A minibinder against a Rhizobium helix-turn-helix protein

The surface this binder covers is largely helical, with exposed aromatic and aliphatic side chains lying among glutamates and glutamines. It belongs to a helix-turn-helix protein from an unclassified Rhizobium, and the binder is a 70-residue miniprotein. All structures and binding effects described here are predicted by computation, not measured at the bench.

The target sequence is: MNQENGQDKSRRRTGLSSWQVRRITEYVDERLEGPVRVDDLAAAAKLSPGHFRRAFSVSFGMSPYAFVMQQRIERAQILLLTSEHEMGDIAFACGLSDHAHFSRLFRRFVGTTPSQWRHELGAQGASQDGMRKADLPPTQDQPLQ

The starting binder is: MKFIFFNKIYKEVLLRRLERIAKYYFKRHGAKGANGSKLKEIKKKLEEFVDNKDNDYSDAIKFLIKLLKQ

Co-folded model of the target and the binder:
């Protein structure tokens, strides 16, 4: 009972410190709309790129690339709940290149399609008063006829 | 892909995102006053869920959907 049992994880051998995890997570979150380079993440953690990749894998159990993609999908989940924007617009706002790629990644990480996610949790109708504020920039596919 | 909830800071970031999803869900589907109490209950259950090292993000999402639809 009086033993130091709660510090089991402090023995992360080549993993990232809590400060480094916060810095990386914040850096990624602030830059999801565009490129996120592994070298820049390493610099934010004050590590060489090789050391960073090893430490990141120990701490997160996934590559930096996979983590960035997961964060993009997590942001897309919120946008799907808070807007009626088309899937292509949401994909673009989250730094993903096209609708088909977005849908495949979304299903892989979330376990449902973007349309199912919105249908299950967001776009049931009825309660959409005021949540359609401009969370996204103007859409690129806006035909004028 | 297996998500590991070993890092306290990453757990806090993840919990905040799950709670945000719940918050936006209730904003679109419920009365504002009642949602505050239910959000607290969901947050507590999510905190317990993410302490389980065997879960990944997809598991957490499935659990959240179950909680939201009760």
């Amino acid at each position: 009972m009086n033993q130091e049992n709660g510090q089991d994880k402090s023995r992360r051998r080549t993993g990232l410190s809590s400060w480094q995890v916060r810095r990386i997570t914040e850096y990624v979150d602030e830059r999801l709309e565009g490129p996120v380079r592994v070298d820049d993440l390493a610099a934010a953690a004050k590590l060489s790129p090789g050391h960073f990749r090893r430490a990141f894998s120990v701490s997160f159990g996934m590559s930096p690339y996979a983590f960035v993609m997961q964060q993009r999908i997590e942001r897309a989940q919120i946008l799907l709940l808070t807007s009626e924007h088309e899937m292509g617009d949401i994909a673009f706002a989250c730094g993903l290149s096209d609708h088909a790629h977005f849908s495949r990644l979304f299903r892989r990480f979330v376990g449902t399609t973007p349309s199912q996610w919105r249908h299950e949790l967001g776009a049931q109708g009825a309660s959409q008063d005021g949540m359609r504020k401009a969370d996204l920039p103007p859409t690129q596919d806006q035909p004028l006829q | 892909m297996k998500f590991i909830f070993f890092n306290k800071i990453y757990k806090e970031v993840l919990l905040r995102r799950l709670e945000r999803i719940a918050k936006y869900y209730f904003k679109r589907h419920g009365a504002k006053g009642a949602n505050g109490s239910k959000l607290k209950e969901i947050k507590k259950k999510l905190e317990e869920f993410v302490d389980n090292k065997d879960n990944d993000y997809s598991d957490a999402i499935k659990f959240l959907i179950k909680l939201l639809k009760q």

In the starting model, the binder's first helix runs from the target's V21 and F60, past E74 and I78, to L121. Its third helix lies against the target's Q77, V110, W117 and L121. Each variant is built on, and compared with, the best design so far, which I call the parent sequence. Mutations always refer to the binder.

N7Q/R28H/Y57K changes binder N7, which has no steady contact; R28, which holds the target's L81 and forms a salt bridge with E84; and Y57, which packs on target E74 and hydrogen bonds to Q77. In this variant, the predicted interaction is weakened. No reliable pose emerges. Lost contacts at 28 or 57 could be responsible, but the mutations cannot be separated.

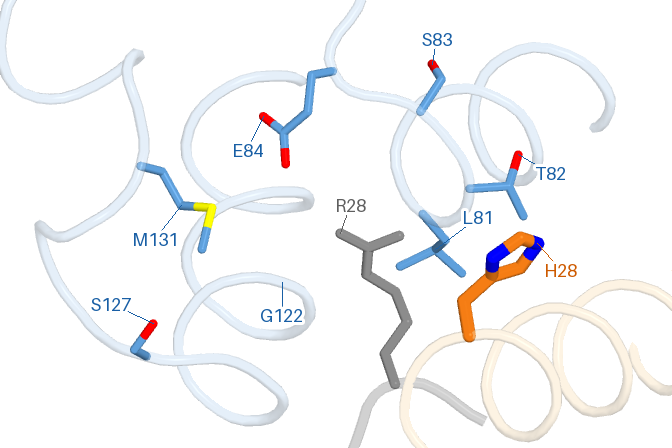
R28H near target L81, T82 and E84, with the old side chain gray, the new one orange and target residues blue. Only one of the repeated predictions is pictured each time, with dashes for its possible hydrogen bonds; the text follows the consensus of the predictions, so the two can differ.

Y25E replaces a first-helix tyrosine that rests on the target's L121. Following Y25E, the complex shows impaired binding in the prediction, and the binder's placement becomes uncertain. A carboxylate is probably a poor substitute for a ring against leucine, particularly with target E120 nearby.

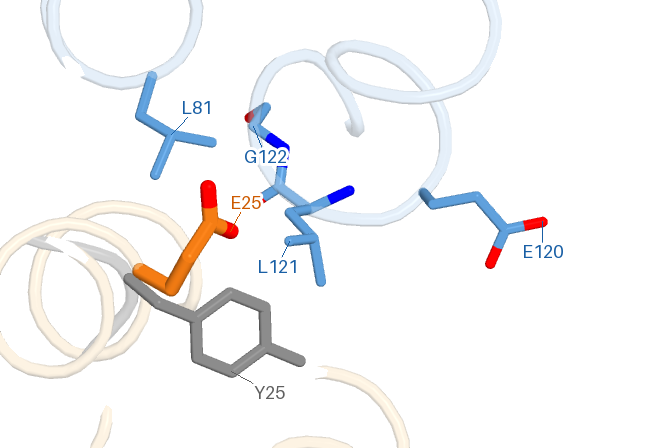
Y25E laid onto the parent pose, beside target L81, E120 and L121.

R17L/R20Q/Y57R alters binder R17, salt-bridged to target D29 and E74; R20, packed on target I78; and Y57, beside target E74 and Q77. The computed verdict is reduced binding. With no dependable pose and changes on both helices, I cannot assign the loss to one position.

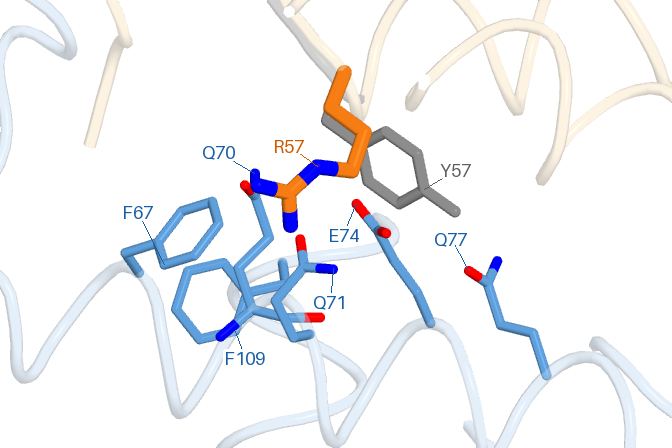
Y57R laid onto the parent pose, among target Q70, E74, Q77 and F109.

R17K/Y57P changes the same salt-bridging arginine and the same tyrosine at target Q77. In this variant, the modelled interaction is weakened, without a well-defined complex. Lysine keeps the charge, whereas proline removes the ring and may disturb the third helix, so I suspect the proline, though it is not tested alone.

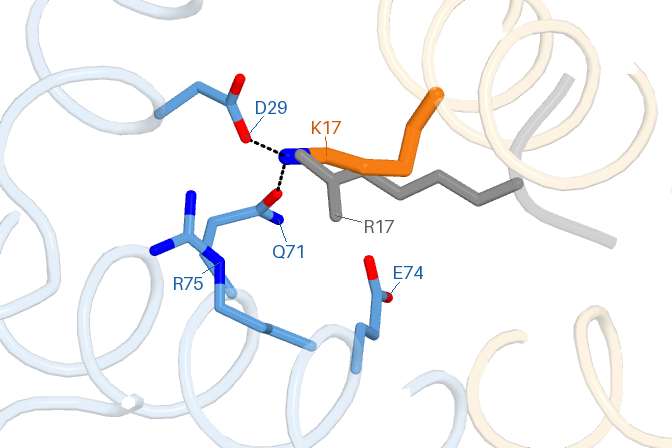
R17K with target D29, Q71, E74 and R75.

F6L sits in the binder's N-terminal loop, where the phenylalanine makes no lasting contact. Following F6L, predicted binding is essentially unchanged. Leucine also stays off the target, and binder I65 loses its contact with target W117 at no evident cost. The parent sequence stays.

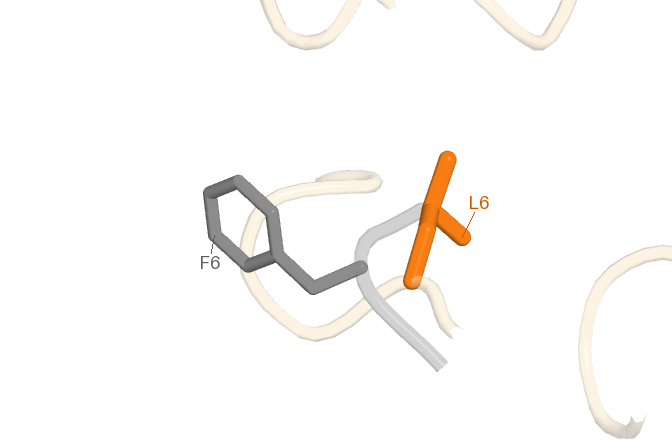
F6L with the parent binder laid onto the new pose and no target residue close enough to draw.

Y24W/I61W/L68F enlarges binder Y24, which lies on target I78 and T82; I61, on target W117; and L68, on target L121. The verdict is reduced predicted binding. The model cannot place this binder with confidence, perhaps because the added bulk crowds surfaces already in contact.

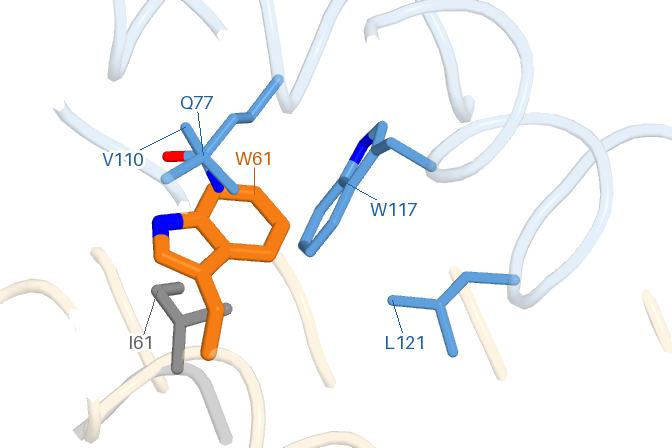
I61W laid onto the parent pose, with target Q77, V110, W117 and L121.

M1L/F6W/I61L changes binder M1, which packs on target M62 and F109, the unengaged F6, and I61 against target W117. In this variant, the interaction is predicted to weaken, and the pose is unresolved. All three positions remain hydrophobic, so shape may matter, but the contacts give no clear explanation.

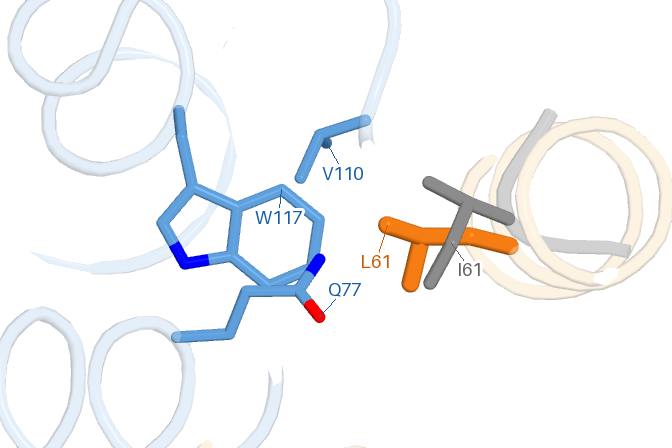
I61L laid onto the parent pose, next to target Q77, V110 and W117.

K2E/F6D puts acids at two loop positions, neither in steady contact with the target. Following these mutations, the complex shows improved predicted binding, and this becomes the parent sequence. Binder E2 stays free and D6 only grazes target V58 and S59, but the pose shifts. Binder I9 gains target F60, and binder S58 packs on target V110 and makes a backbone hydrogen bond with F109, while binder R20 leaves target I78. The benefit seems indirect, perhaps through the loop's altered charge, and cannot be credited to either mutation alone.

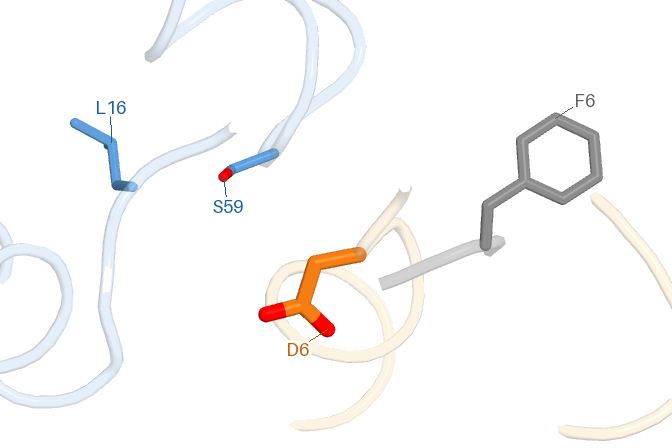
F6D near target L16 and S59, with the earlier binder laid onto the new pose.

I9V/R17L changes binder I9, packed on target V21 and F60, and R17, which in the shifted pose hydrogen bonds to target Q71 and rests on Q71 and E74. The computed verdict is sharply reduced binding, with no trustworthy pose. Leucine cannot hydrogen bond to these polar neighbours, a plausible cause, although the valine is also present.

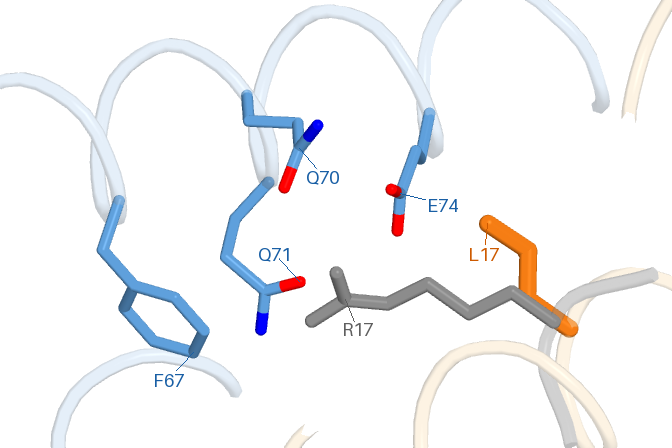
R17L laid onto the parent pose, with target F67, Q70, Q71 and E74.

R17S changes only that arginine against target Q71 and E74. In the R17S variant, the predicted interaction is greatly strengthened, and the mutation is carried forward. Serine hydrogen bonds to target E74 and packs against it. Binder Y57 gains target Q70, while binder I21 and L68 lose target I78 and L121, respectively. Positive charge is evidently unnecessary here, and I infer that a small hydroxyl satisfies the glutamate while letting the helix settle more comfortably.

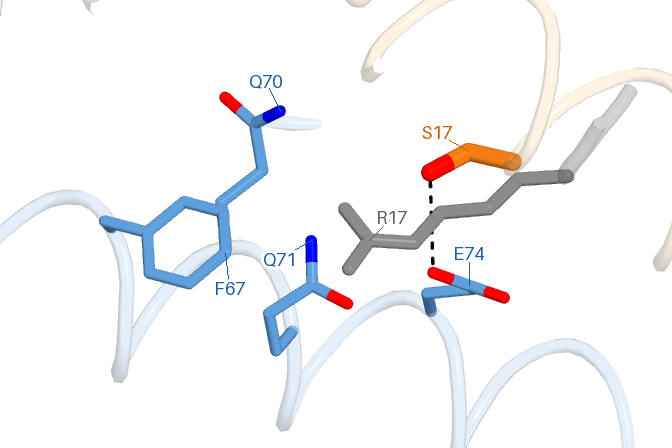
R17S with target F67, Q70, Q71 and E74.

S58A removes the hydroxyl from a third-helix serine that packs on target V110 and shares a backbone hydrogen bond with F109. Following S58A, modelled binding is about the same, and the serine is kept. Alanine loses the packing but retains the backbone bond, suggesting that the main chain does the useful work.

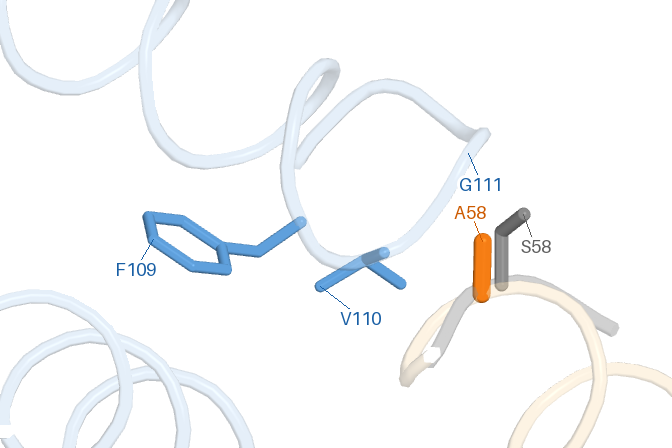
S58A beside target F109, V110 and G111.

I9Y/V13L/I61R changes binder I9, now on target V21, S59 and F60; V13, on target F60; and I61, on target W117. The verdict is a large fall in predicted binding. No convincing complex forms in the model. Larger residues could crowd target F60, or arginine could fit poorly beside W117.

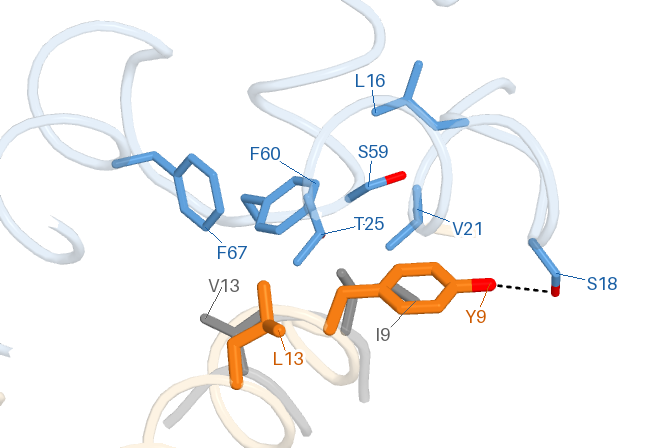
I9Y and V13L with target residues including V21, S59, F60 and F67.

I9F/I21V/Y24N alters binder I9 at that same patch, I21 against target W117, and Y24 across target I78 and T82. In this variant, the computed interaction is severely weakened and the placement is unreliable. An aromatic residue at 9 again accompanies a loss, but shrinking 21 and 24 removes packing surface and could equally explain it.

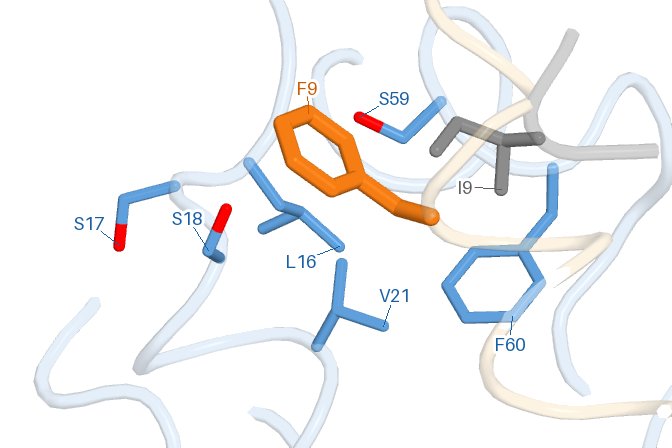
I9F with target residues including S18, V21, S59 and F60.

S58T adds a methyl group to the serine lying against target F109 and V110. Following S58T, the complex shows about the same predicted binding, so the parent sequence stands. Threonine keeps the backbone bond and adds hydrogen bonds to the main chain of target R108 and F109, while the V110 packing is lost. As with alanine, the exact small side chain seems to matter little.

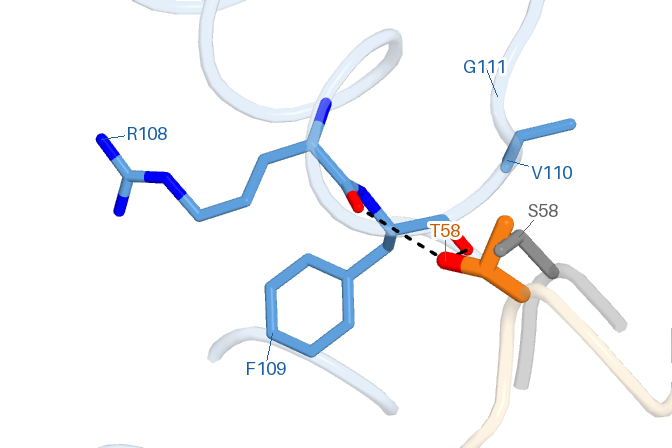
S58T with target R108, F109, V110 and G111.

R28L/Y57M changes binder R28, now only brushing target L81, T82, A123 and Q124, and Y57, which packs on target Q70, Q77 and F109 and hydrogen bonds to Q77. The predicted verdict is much reduced binding, with no settled pose. The tyrosine has more to lose, and methionine offers neither ring nor hydroxyl, but R28L may contribute.

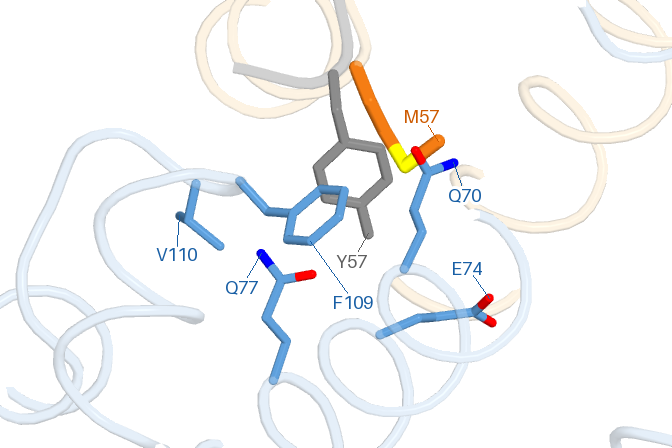
Y57M laid onto the parent pose, among target Q70, E74, Q77, F109 and V110.

N7S/Y10F/I61N changes binder N7, which skims target V58; Y10, which packs on target F60 and M62 and makes a backbone hydrogen bond with S59; and I61, on target W117. In this variant, the predicted interaction is strengthened, and it becomes the parent sequence. Binder S7 is free and F10 keeps the packing, without the backbone bond. Binder N61 hydrogen bonds to target Q77 and the F109 backbone and packs on V110. As the pose shifts, binder Y57 moves its hydrogen bond from target Q77 to Q70, and binder R28 and K62 gain target T82 and G111, while S17 and S58 lose some packing. A compact amide plausibly suits this partly polar site, though the three mutations share the credit.

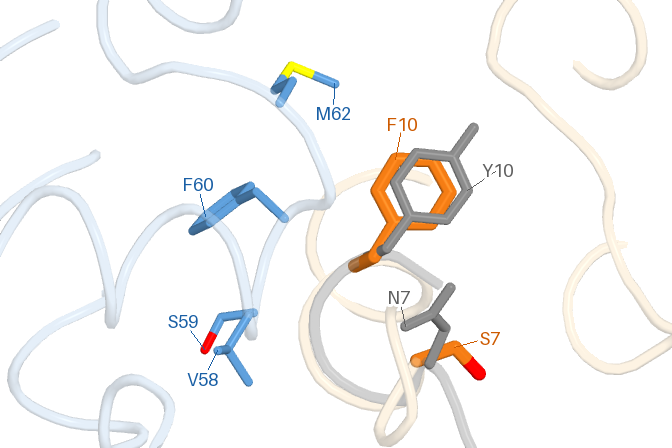
Y10F and N7S with target V58, S59, F60 and M62.

I9V on its own trims the isoleucine resting on target V21, S59 and F60. Following I9V, computed binding is essentially unchanged, and isoleucine is retained. Valine reaches the same residues. This points to R17L as the likelier problem in I9V/R17L, although that variant has a different parent.

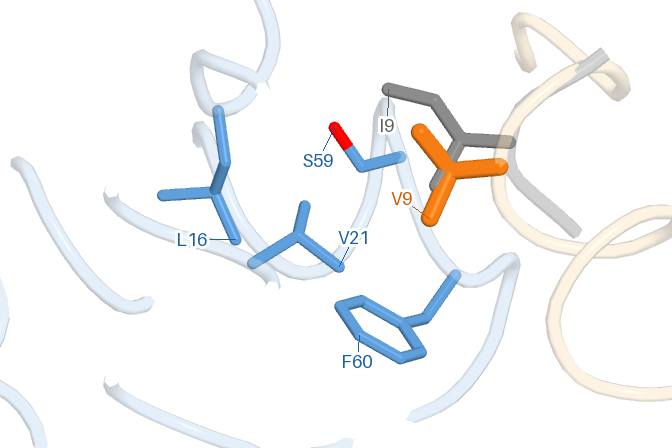
I9V with target L16, V21, S59 and F60.

E2S/F5V/R16Y changes binder E2, now against target R13; F5, which has no steady contact; and R16, which packs on target L144. The verdict is reduced predicted binding. Binder S2 and Y16 make no lasting contact, and V5 merely brushes target S57, V58 and G61. Binder S17 regains packing on target E74, but binder V13 loses target F67 and R20 loses its salt bridge to target D29. These losses together may account for the decline.

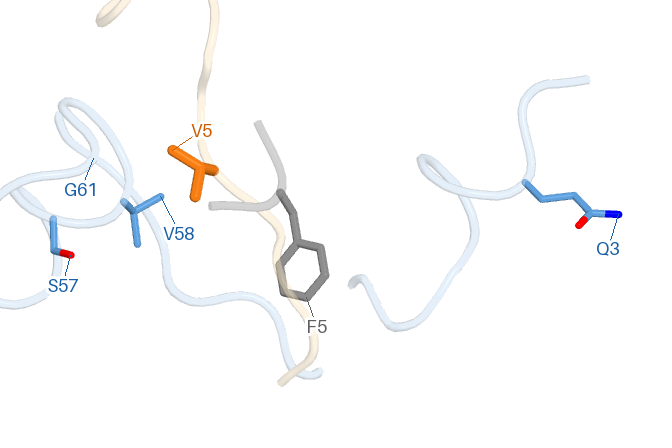
F5V with target Q3, S57, V58 and G61.

The best design overall carries K2E/F6D/N7S/Y10F/R17S/I61N. It is predicted to bind far better than the start, with a confidently modelled interface.

Its sequence is: MEFIFDSKIFKEVLLRSLERIAKYYFKRHGAKGANGSKLKEIKKKLEEFVDNKDNDYSDANKFLIKLLKQ

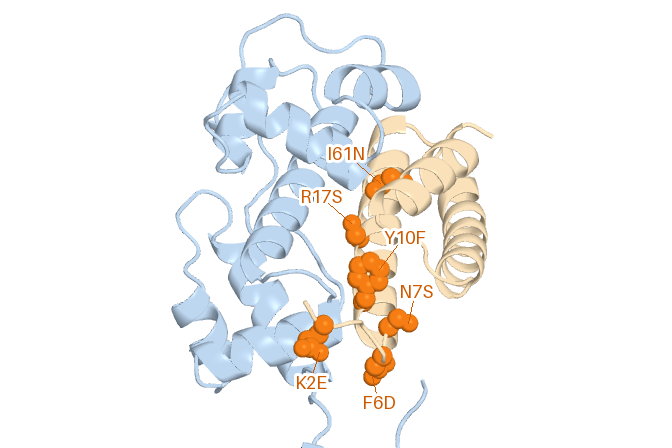
The final complex, with the target pale blue, the binder pale orange and side chains that differ from the start as orange spheres.

For this target, the predictions favor hydrophobic packing on either side of a polar centre. On one side, binder I9, F10 and V13 cover target V21, F60, M62 and F67, with valine also acceptable at 9. On the other, binder I21, Y24, Y25, I65 and L68 cover target I78, W117 and L121. Between them, the best-supported choice is serine at 17, hydrogen bonded to target E74. The favored design also has asparagine at 61 for target Q77 and the F109 backbone, and tyrosine at 57 against target Q70 and F109. Position 58 takes serine, alanine or threonine. Binder R20 pairs with target D29, E74 and D141, and binder K69 with target E120, while the N-terminal loop fares better with acids at 2 and 6 together.

The predictions argue most directly against glutamate at 25 and against keeping arginine at 17. Leucine at 17, aromatics at 9, bulky residues at 61 and replacements for Y24 or Y57 also look unfavorable, though each is seen only alongside other mutations.